# An antibody Fv against an Algoriphagus nucleotidyltransferase domain

A tyrosine on a β-strand, near a tryptophan-bearing helix, marks the binding site on this nucleotidyltransferase domain-containing protein from Algoriphagus.

Target sequence: MSDKEEIVKGIVDMASRKYPKSELYLFGSQANGNSKALSDYDILVLLDLDKVPLAKEIAIMDDFYELELRTGAVISPIVYSKSYWNKTRKSTQLFEKISNDAIRIK

Starting Fv: VH: QVQLVQSGAEVKKPGASVKVSCKASGYTFTNHQIHWVRQAPGQGLEWIGYILPLIDETYYNQKFKNRVTMTRDTSTSTAYMELSRLRSEDTAVYYCARLNNYEVGIRPAFDIWGQGTTLTVSS VL: DIQMTQSPSSLSASVGDRVTITCKASQSMSESSDNLANWYQQKPGKAPKLLIYATDSLESGVPSRFSGSGSGTDFTLTISPVQAEDFATYYCQQEYNEIFTFGAGTKLELK

Predicted structure:
Amino acid sequence: MSDKEEIVKGIVDMASRKYPKSELYLFGSQANGNSKALSDYDILVLLDLDKVPLAKEIAIMDDFYELELRTGAVISPIVYSKSYWNKTRKSTQLFEKISNDAIRIK
Amino acid sequence: QVQLVQSGAEVKKPGASVKVSCKASGYTFTNHQIHWVRQAPGQGLEWIGYILPLIDETYYNQKFKNRVTMTRDTSTSTAYMELSRLRSEDTAVYYCARLNNYEVGIRPAFDIWGQGTTLTVSS
Amino acid sequence: DIQMTQSPSSLSASVGDRVTITCKASQSMSESSDNLANWYQQKPGKAPKLLIYATDSLESGVPSRFSGSGSGTDFTLTISPVQAEDFATYYCQQEYNEIFTFGAGTKLELK
């Protein structure tokens, strides 16, 4: 099992346990094959909620930070509600770029 | 050309196991989920489960959870589905299908399908 | 789990007709998003072929006589005008929480 495979599986295992209804996507350099040593694992987390409460966003960021500490990888999560994402995904260059590059991992 | 090519027809007795292969070409194998769908004679489509080759992660329809195993070999870009403890009701055509990744947040679809593998389970 | 109810189960049409096939999800799938449906065509002895994804997006290489629409729990596939090569069975499909569900199918027979 490669380092990438192990890190991404750890992310999916954590999310499946803590956020079972979430969708997760890997994007950025790790998704498009342009990764280098120490490249970030850019993760999009879509929650099945109308709005994401700040406390929940912080808890999710803390969970990913603990994975960073445990794995030594740089993991950069972005959290949105699925409804917000679906309403805005074609209206910003950021969302459009993520949509074009992403791999669904959960 | 993007394609999925499946192994040939199988005839099995009840209680046996079958392992069907699905070889991918024309795209980055690890980046798409591979799903398995079956169709009994004269019936509709029934979803079995998927594997994500990137991380060897599987998710199964609860109906099959105790009898199905999905695996992959990234060096040959091949996915496998094994169904054990076969019954006559498992007689069907088994398809592999690639999940598209056209747009994040949109409910995904199966854009490429294998040709199907016919399984006959009879005593 | 999601139930997908397709209607009609079969229909007959002539070349040149406009036909409509409907698909209804048993419940709205999520508090946060619209349901989206996919449509597949299957000819006898062949694998299914994707026609429409995300309710109304035409898959590459699919003729423009095929179109999709809908929202919430109700979705339609329209074929106009029907051609001889369109006789087949049509399936709708949805995904929710990593569960993939197909309708029972609609058989289109040409007169």
């Amino acid at each position: 099992m490669s380092d990438k495979e192990e890190i991404v599986k750890g992310i999916v295992d954590m999310a499946s346990r803590k956020y079972p209804k979430s969708e997760l996507y890997l994007f950025g350099s790790q998704a498009n094959g342009n990764s280098k040593a120490l490249s970030d694992y850019d993760i999009l987390v879509l929650l099945d909620l109308d709005k994401v409460p700040l406390a929940k966003e912080i808890a999710i960021m803390d969970d990913f930070y603990e994975l960073e500490l445990r794995t030594g990888a740089v993991i950069s999560p972005i959290v949105y509600s699925k409804s917000y994402w679906n309403k805005t995904r074609k209206s910003t260059q950021l969302f459009e770029k993520i949509s074009n590059d992403a791999i669904r991992i959960k | 050309q993007v394609q999925l090519v499946q192994s040939g027809a199988e005839v099995k007795k009840p209680g046996a196991s079958v392992k069907v292969s699905c070889k991918a070409s024309g795209y980055t194998f690890t980046n798409h989920q591979i799903h398995w769908v079956r169709q009994a004679p004269g019936q509709g489509l029934e979803w079995i489960g998927y594997i994500l080759p990137l991380i060897d992660e599987t998710y199964y329809n609860q109906k099959f959870k105790n009898r199905v195993t999905m695996t992959r070999d990234t060096s040959t870009s091949t996915a496998y589905m094994e169904l054990s403890r076969l019954r006559s009701e498992d007689t069907a055509v088994y398809y592999c299908a690639r999940l598209n990744n056209y747009e994040v947040g949109i409910r995904p679809a199966f854009d490429i399908w294998g040709q199907g593998t016919t399984l006959t389970v009879s005593s | 789990d999601i139930q997908m109810t397709q209607s009609p189960s079969s229909l007959s049409a002539s070349v040149g007709d406009r036909v409509t096939i409907t698909c209804k999800a048993s419940q709205s799938m999520s508090e946060s998003s619209d349901n989206l449906a996919n449509w597949y065509q299957q000819k006898p002895g062949k694998a299914p072929k994707l026609l429409i994804y995300a309710t109304d997006s035409l898959e590459s290489g699919v003729p423009s006589r095929f179109s999709g629409s809908g929202s919430g729990t109700d979705f339609t596939l329209t074929i106009s005008p029907v051609q001889a090569e369109d006789f087949a069975t049509y399936y709708c499909q949805q995904e929710y929480n990593e569960i993939f569900t197909f309708g029972a199918g609609t058989k289109l027979e040409l007169k």

Every structure and binding outcome here was predicted by computation, not measured. Numbering runs sequentially along each chain. Each variant was compared with the template, meaning the best design so far, and replaced it only by ranking higher.

## The tip of CDR-H3

Heavy-chain glutamate 103, which formed salt bridges with the target's Arg89 and Lys90, was changed to glutamine. The substitution was predicted to be tolerated. Gln103 only grazed Arg89, so either the bridges contributed little or new contacts elsewhere in the loop compensated.

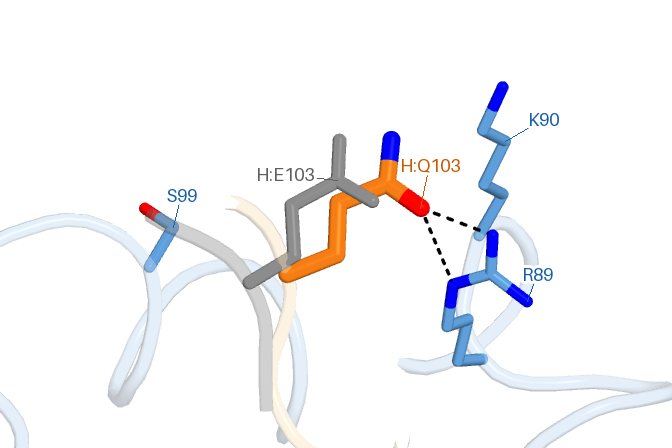
Heavy-chain glutamate 103 (gray) to glutamine (orange), with target Arg89, Lys90 and Ser99 in blue. Each close-up shows one of several predicted models, with close polar atoms joined by dashes; the description keeps to bonds found in a majority of the models.

Heavy-chain valine 104 to proline altered a residue resting against target Tyr25, Trp85 and Ser99. The variant ranked higher and became the template. Pro104 lay against Tyr25 and Ile98 and kept a backbone hydrogen bond to Trp85. Its ring may have steadied the loop, outweighing the loss of both salt bridges from heavy-chain Glu103.

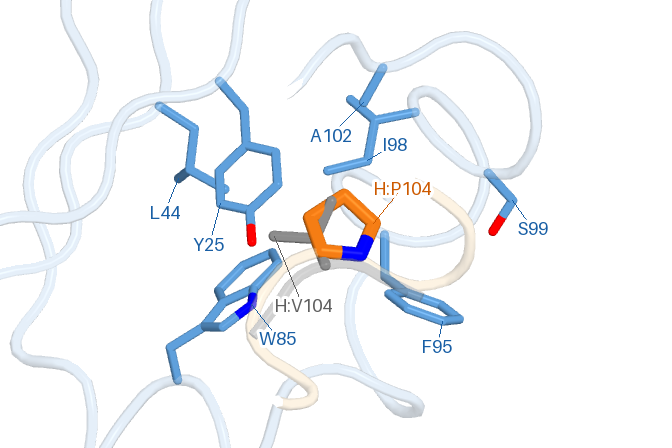
Heavy-chain valine 104 to proline, with target Tyr25, Trp85 and Ile98.

## CDR-L1 and CDR-H1

Light-chain serine 30, hydrogen-bonded to target Asp48, was changed to valine. The ranking held level. Lacking a hydroxyl, Val30 found no lasting partner, which suggested that the bond was dispensable.

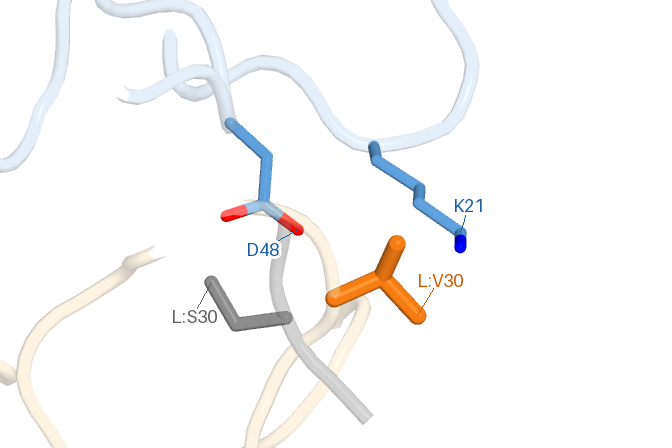
Light-chain serine 30 to valine, with target Lys21 and Asp48.

Heavy-chain asparagine 31 to tyrosine enlarged a side chain touching target Ile103. This variant was expected to be a weaker binder. Tyr31 still met Ile103 and also reached target Ala31, hydrogen-bonding to its backbone, so the contacts did not explain the decline.

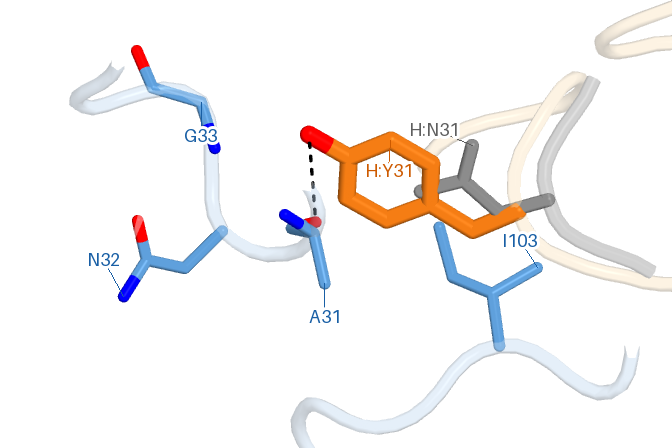
Heavy-chain asparagine 31 to tyrosine, with target Ala31 and Ile103.

## The two CDR3 loops

Heavy-chain isoleucine 106 to threonine was paired with light-chain glutamate 98 to phenylalanine. The isoleucine had leaned on target Arg89, and the glutamate had formed a salt bridge with target Lys106. The pair was predicted to be tolerated. Thr106 made only glancing contacts, while Phe98 lay against Lys106, where an aromatic ring might partly replace a charge pair.

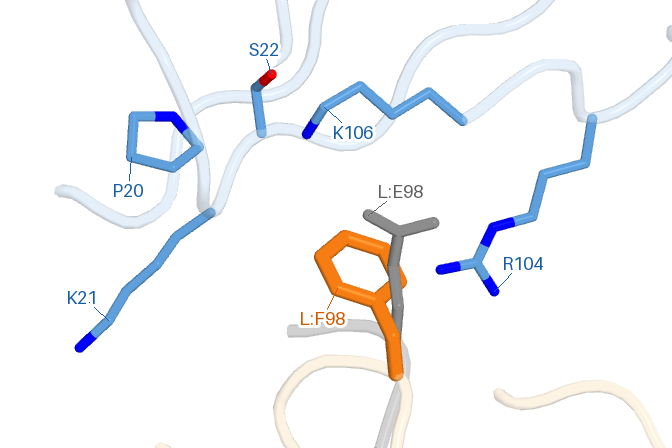
Light-chain glutamate 98 to phenylalanine, with target Lys21, Arg104 and Lys106.

Heavy-chain asparagine 101, hydrogen-bonded to the backbone of target Ala102, was changed to valine. Predicted to be advantageous, the substitution was carried forward. Val101 settled against target Tyr25, and heavy-chain Glu103 regained its bridge to Arg89. Covering the aromatic ring was probably worth more than a hydrogen bond that water could also supply.

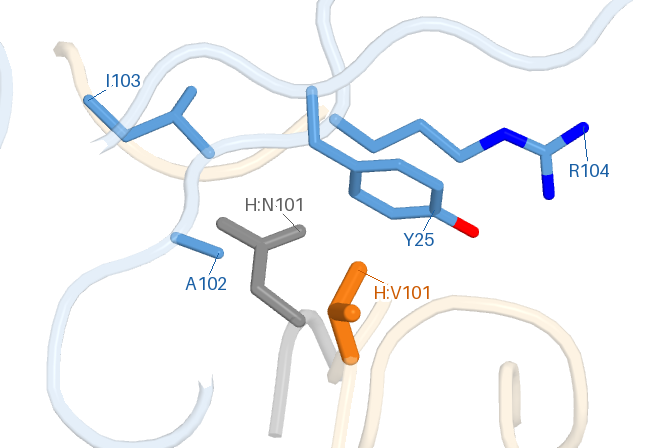
Heavy-chain asparagine 101 to valine, with target Tyr25 and Ala102.

## The acidic loop and the N-terminal helix

Light-chain serine 32 to aspartate changed a residue that merely brushed target Asp50, Lys82 and Ser83. The variant ranked alongside the template. Asp32 sat near the like-charged Asp50, perhaps with enough water around it to soften the repulsion.

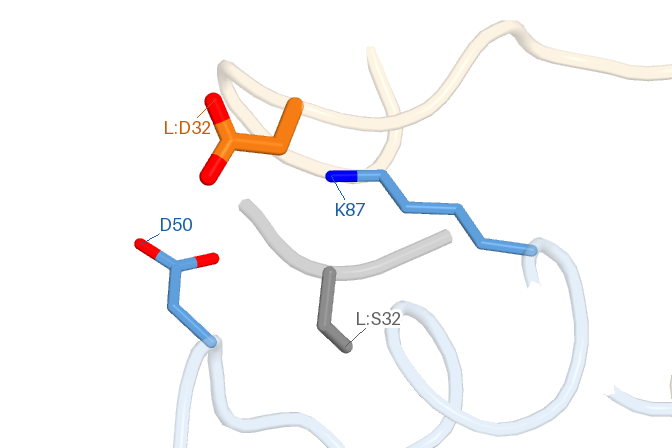
Light-chain serine 32 to aspartate, with target Asp50 and Lys87 and the old binder overlaid on the new pose.

Heavy-chain isoleucine 55 to valine came with heavy-chain glutamate 103 to arginine. Ile55 had covered Glu5, Val8, Lys9 and Val12 on the target's helix, while Glu103 had bridged to Arg89 and touched Phe95. The variant ranked far lower. Val55 reached only Glu5 and Val8, and Arg103 put a positive charge against Arg89. Lost packing, repulsion or both could have been responsible.

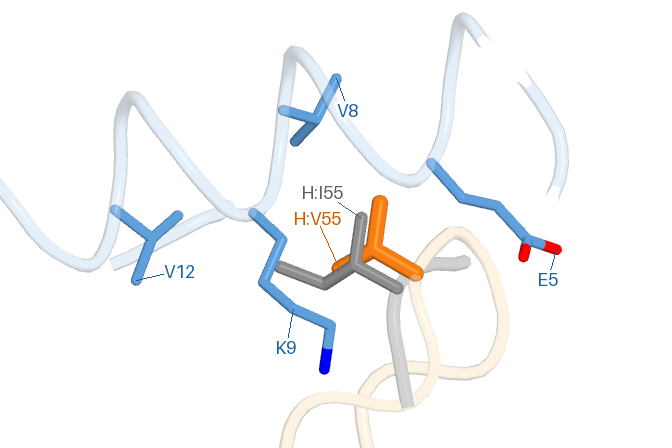
Heavy-chain isoleucine 55 to valine, with target Glu5, Val8, Lys9 and Val12.

Heavy-chain leucine 54, in faint contact with target Lys4, Glu5, Leu26 and Ile105, was changed to isoleucine. This was predicted to be damaging. Ile54 was just as loosely engaged, but heavy-chain Glu57 lost its contact with target Val12. Branching closer to the backbone may have disturbed the loop.

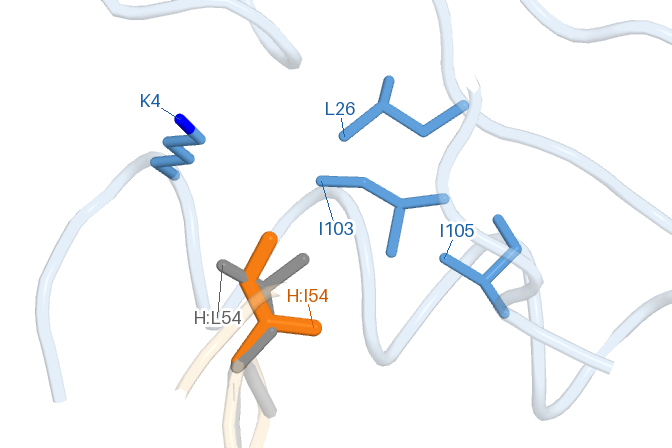
Heavy-chain leucine 54 to isoleucine, with target Lys4, Leu26, Ile103 and Ile105.

## The aromatic patch

Heavy-chain glycine 105 to leucine was combined with light-chain tyrosine 96 to glutamine. The glycine's backbone had hydrogen-bonded to target Tyr25, and the tyrosine had skimmed Lys21 and Asp48. Expected to be a stronger binder, this variant became the template.

The pose shifted. Leu105 packed against target Arg89 and Phe95 and made a backbone hydrogen bond to Trp85, while heavy-chain Gln33 and Leu99 met target Arg104. Light-chain Gln96 had no stable partner. The leucine's added nonpolar surface was a plausible cause, although neither substitution was tested alone.

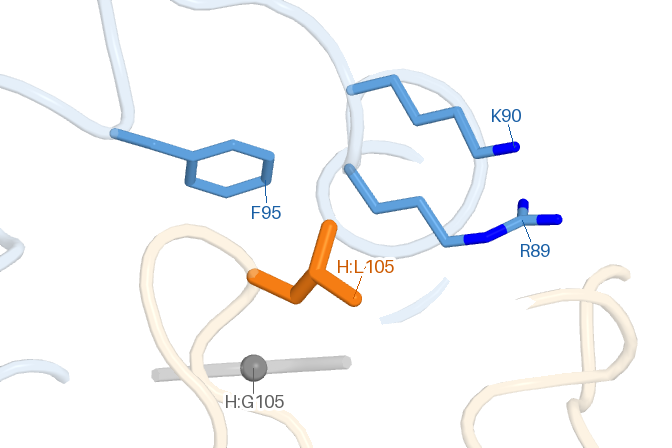
Heavy-chain glycine 105 to leucine, with target Arg89, Lys90 and Phe95 and the old binder overlaid on the new pose.

Heavy-chain glutamate 103 to phenylalanine accompanied heavy-chain arginine 107 to lysine. Glu103 now lay along target Ser99, Asn100 and the like-charged Asp101, hydrogen-bonding to the backbone of Asp101 and Ala102. Arg107 had scarcely reached Trp85 and Asn86. The ranking was essentially unchanged. Phe103 added packing against Phe95 and Ile98, possibly offsetting the lost hydrogen bonds, and Lys107 pressed on Trp85 and Asn86 but approached the positive Arg89.

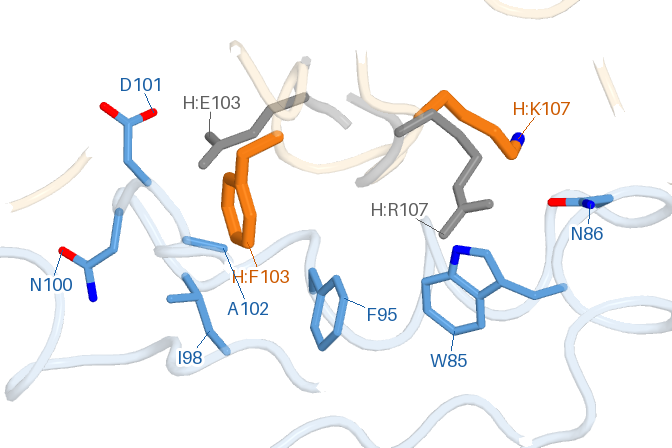
Heavy-chain glutamate 103 to phenylalanine and arginine 107 to lysine, with target Trp85, Asn86, Phe95 and Ile98.

Heavy-chain glutamate 103 to isoleucine and leucine 105 to glycine replaced the residues lying against the target's Ser99–Ala102 loop and against Arg89 and Phe95, respectively. Together they ranked lower. Ile103 touched Phe95, the Gly105 backbone bonded to Tyr25 and Asn86, and heavy-chain Ile106 lost its packing against Tyr25, Leu44 and Trp85. The loop seemed to have settled less favorably, though either substitution could have caused this.

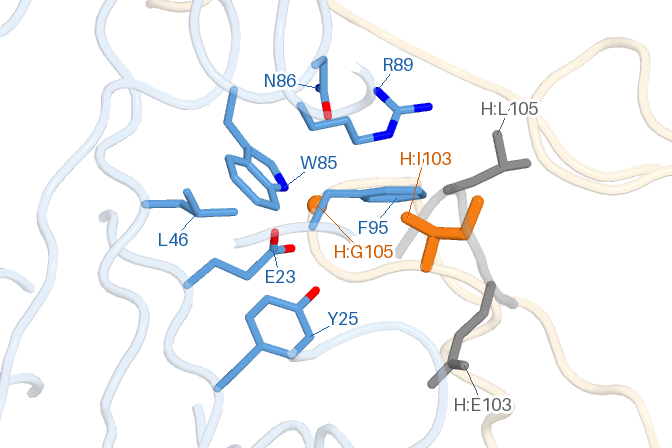
Heavy-chain glutamate 103 to isoleucine and leucine 105 to glycine, with target Tyr25, Asn86 and Phe95 and the old binder overlaid on the new pose.

Starting from those same template contacts, heavy-chain glutamate 103 to arginine was paired with leucine 105 to glycine. A far weaker binder was predicted. The pose moved, heavy-chain Gln33 and Leu99 left target Arg104, and heavy-chain Arg103 ended up near target Lys90. Both variants with this arginine fell steeply, pointing to charge repulsion, although each carried a second substitution.

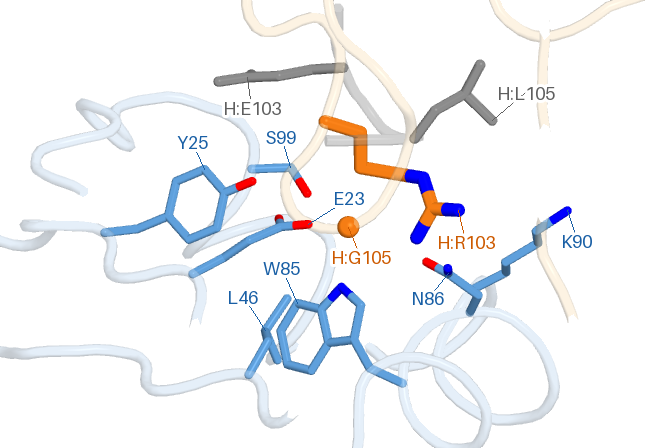
Heavy-chain glutamate 103 to arginine and leucine 105 to glycine, with target Tyr25, Asn86 and Lys90 and the old binder overlaid on the new pose.

## Around the C-terminal strand

Light-chain glutamate 95 to tyrosine was joined by light-chain asparagine 97 to glutamine. Glu95 had bridged to target Arg104 while close to the acidic Glu23, and Asn97 had touched Lys21 and hydrogen-bonded to Asp48. The variant ranked about even with the template. Tyr95 gave up the bridge, but Gln97 added backbone hydrogen bonds to Glu23 and Arg104, which may have balanced the loss.

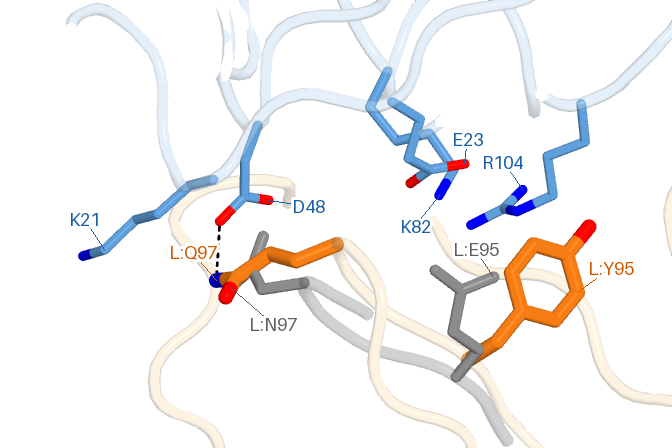
Light-chain glutamate 95 to tyrosine and asparagine 97 to glutamine, with target Glu23, Asp48 and Arg104.

Heavy-chain proline 104, whose backbone now hydrogen-bonded to target Ser99, was changed to phenylalanine. The substitution was predicted to be tolerated. Phe104 rested on target Glu96 while heavy-chain Glu103 loosened its hold on Ser99 and Asp101, apparently an even trade.

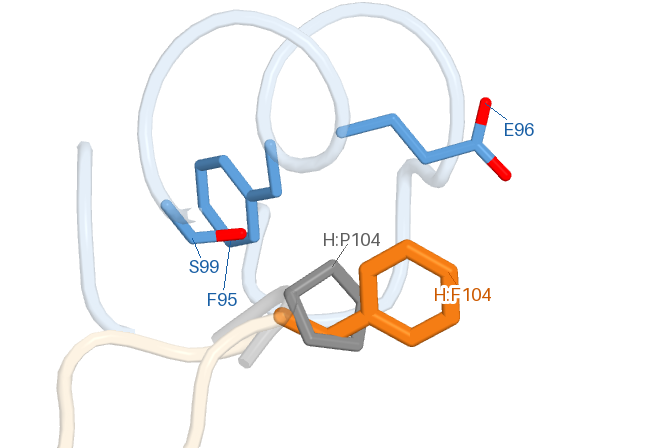
Heavy-chain proline 104 to phenylalanine, with target Phe95, Glu96 and Ser99.

Heavy-chain leucine 52 to phenylalanine enlarged a side chain lying on target Ile105. It ranked neither higher nor lower. Phe52 also reached target Ile103, but heavy-chain Gln33 and Ile106 each lost a contact, perhaps cancelling the gain.

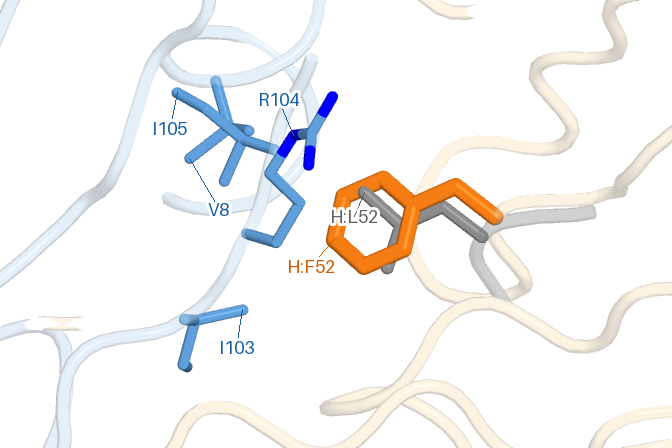
Heavy-chain leucine 52 to phenylalanine, with target Ile103 and Ile105.

## The whole interface

The best design combined heavy-chain asparagine 101 to valine, valine 104 to proline and glycine 105 to leucine with light-chain tyrosine 96 to glutamine. It ranked far higher than the start, and its interface was predicted with confidence.

Final Fv: VH: QVQLVQSGAEVKKPGASVKVSCKASGYTFTNHQIHWVRQAPGQGLEWIGYILPLIDETYYNQKFKNRVTMTRDTSTSTAYMELSRLRSEDTAVYYCARLNVYEPLIRPAFDIWGQGTTLTVSS VL: DIQMTQSPSSLSASVGDRVTITCKASQSMSESSDNLANWYQQKPGKAPKLLIYATDSLESGVPSRFSGSGSGTDFTLTISPVQAEDFATYYCQQEQNEIFTFGAGTKLELK

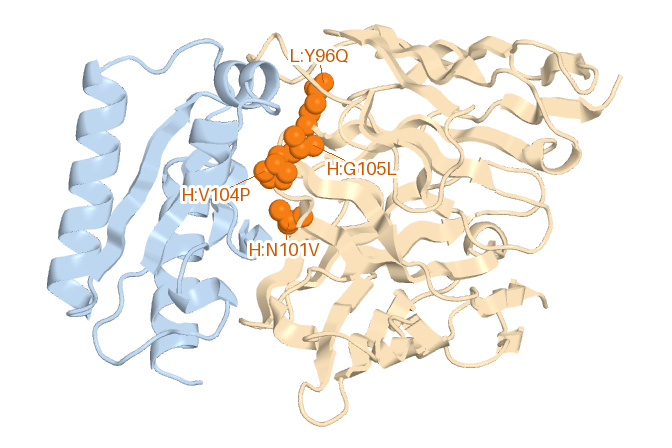
The final complex, with the target pale blue, the binder pale orange and the substituted side chains as orange spheres.

The predictions favored a largely nonpolar CDR-H3 over the target's aromatic patch: heavy-chain Val101 on Tyr25, Leu105 on Arg89 and Phe95, and Ile106 on Tyr25, Leu44, Trp85 and Ile98. Proline outranked valine at heavy-chain position 104, where phenylalanine later did equally well. On the target's N-terminal helix, the favored design kept heavy-chain Ile55 for packing and Glu57 for a salt bridge with Lys9. The light chain supplied mostly polar contacts around target Asp48, Asp50 and Lys106, and its tested positions accepted varied side chains.

In the heavy chain, the predictions argued against tyrosine at 31 and isoleucine at 54. On the evidence of paired substitutions only, they also discouraged shortening Ile55, returning position 105 to glycine and, above all, placing arginine at 103 beside the target's Arg89 and Lys90.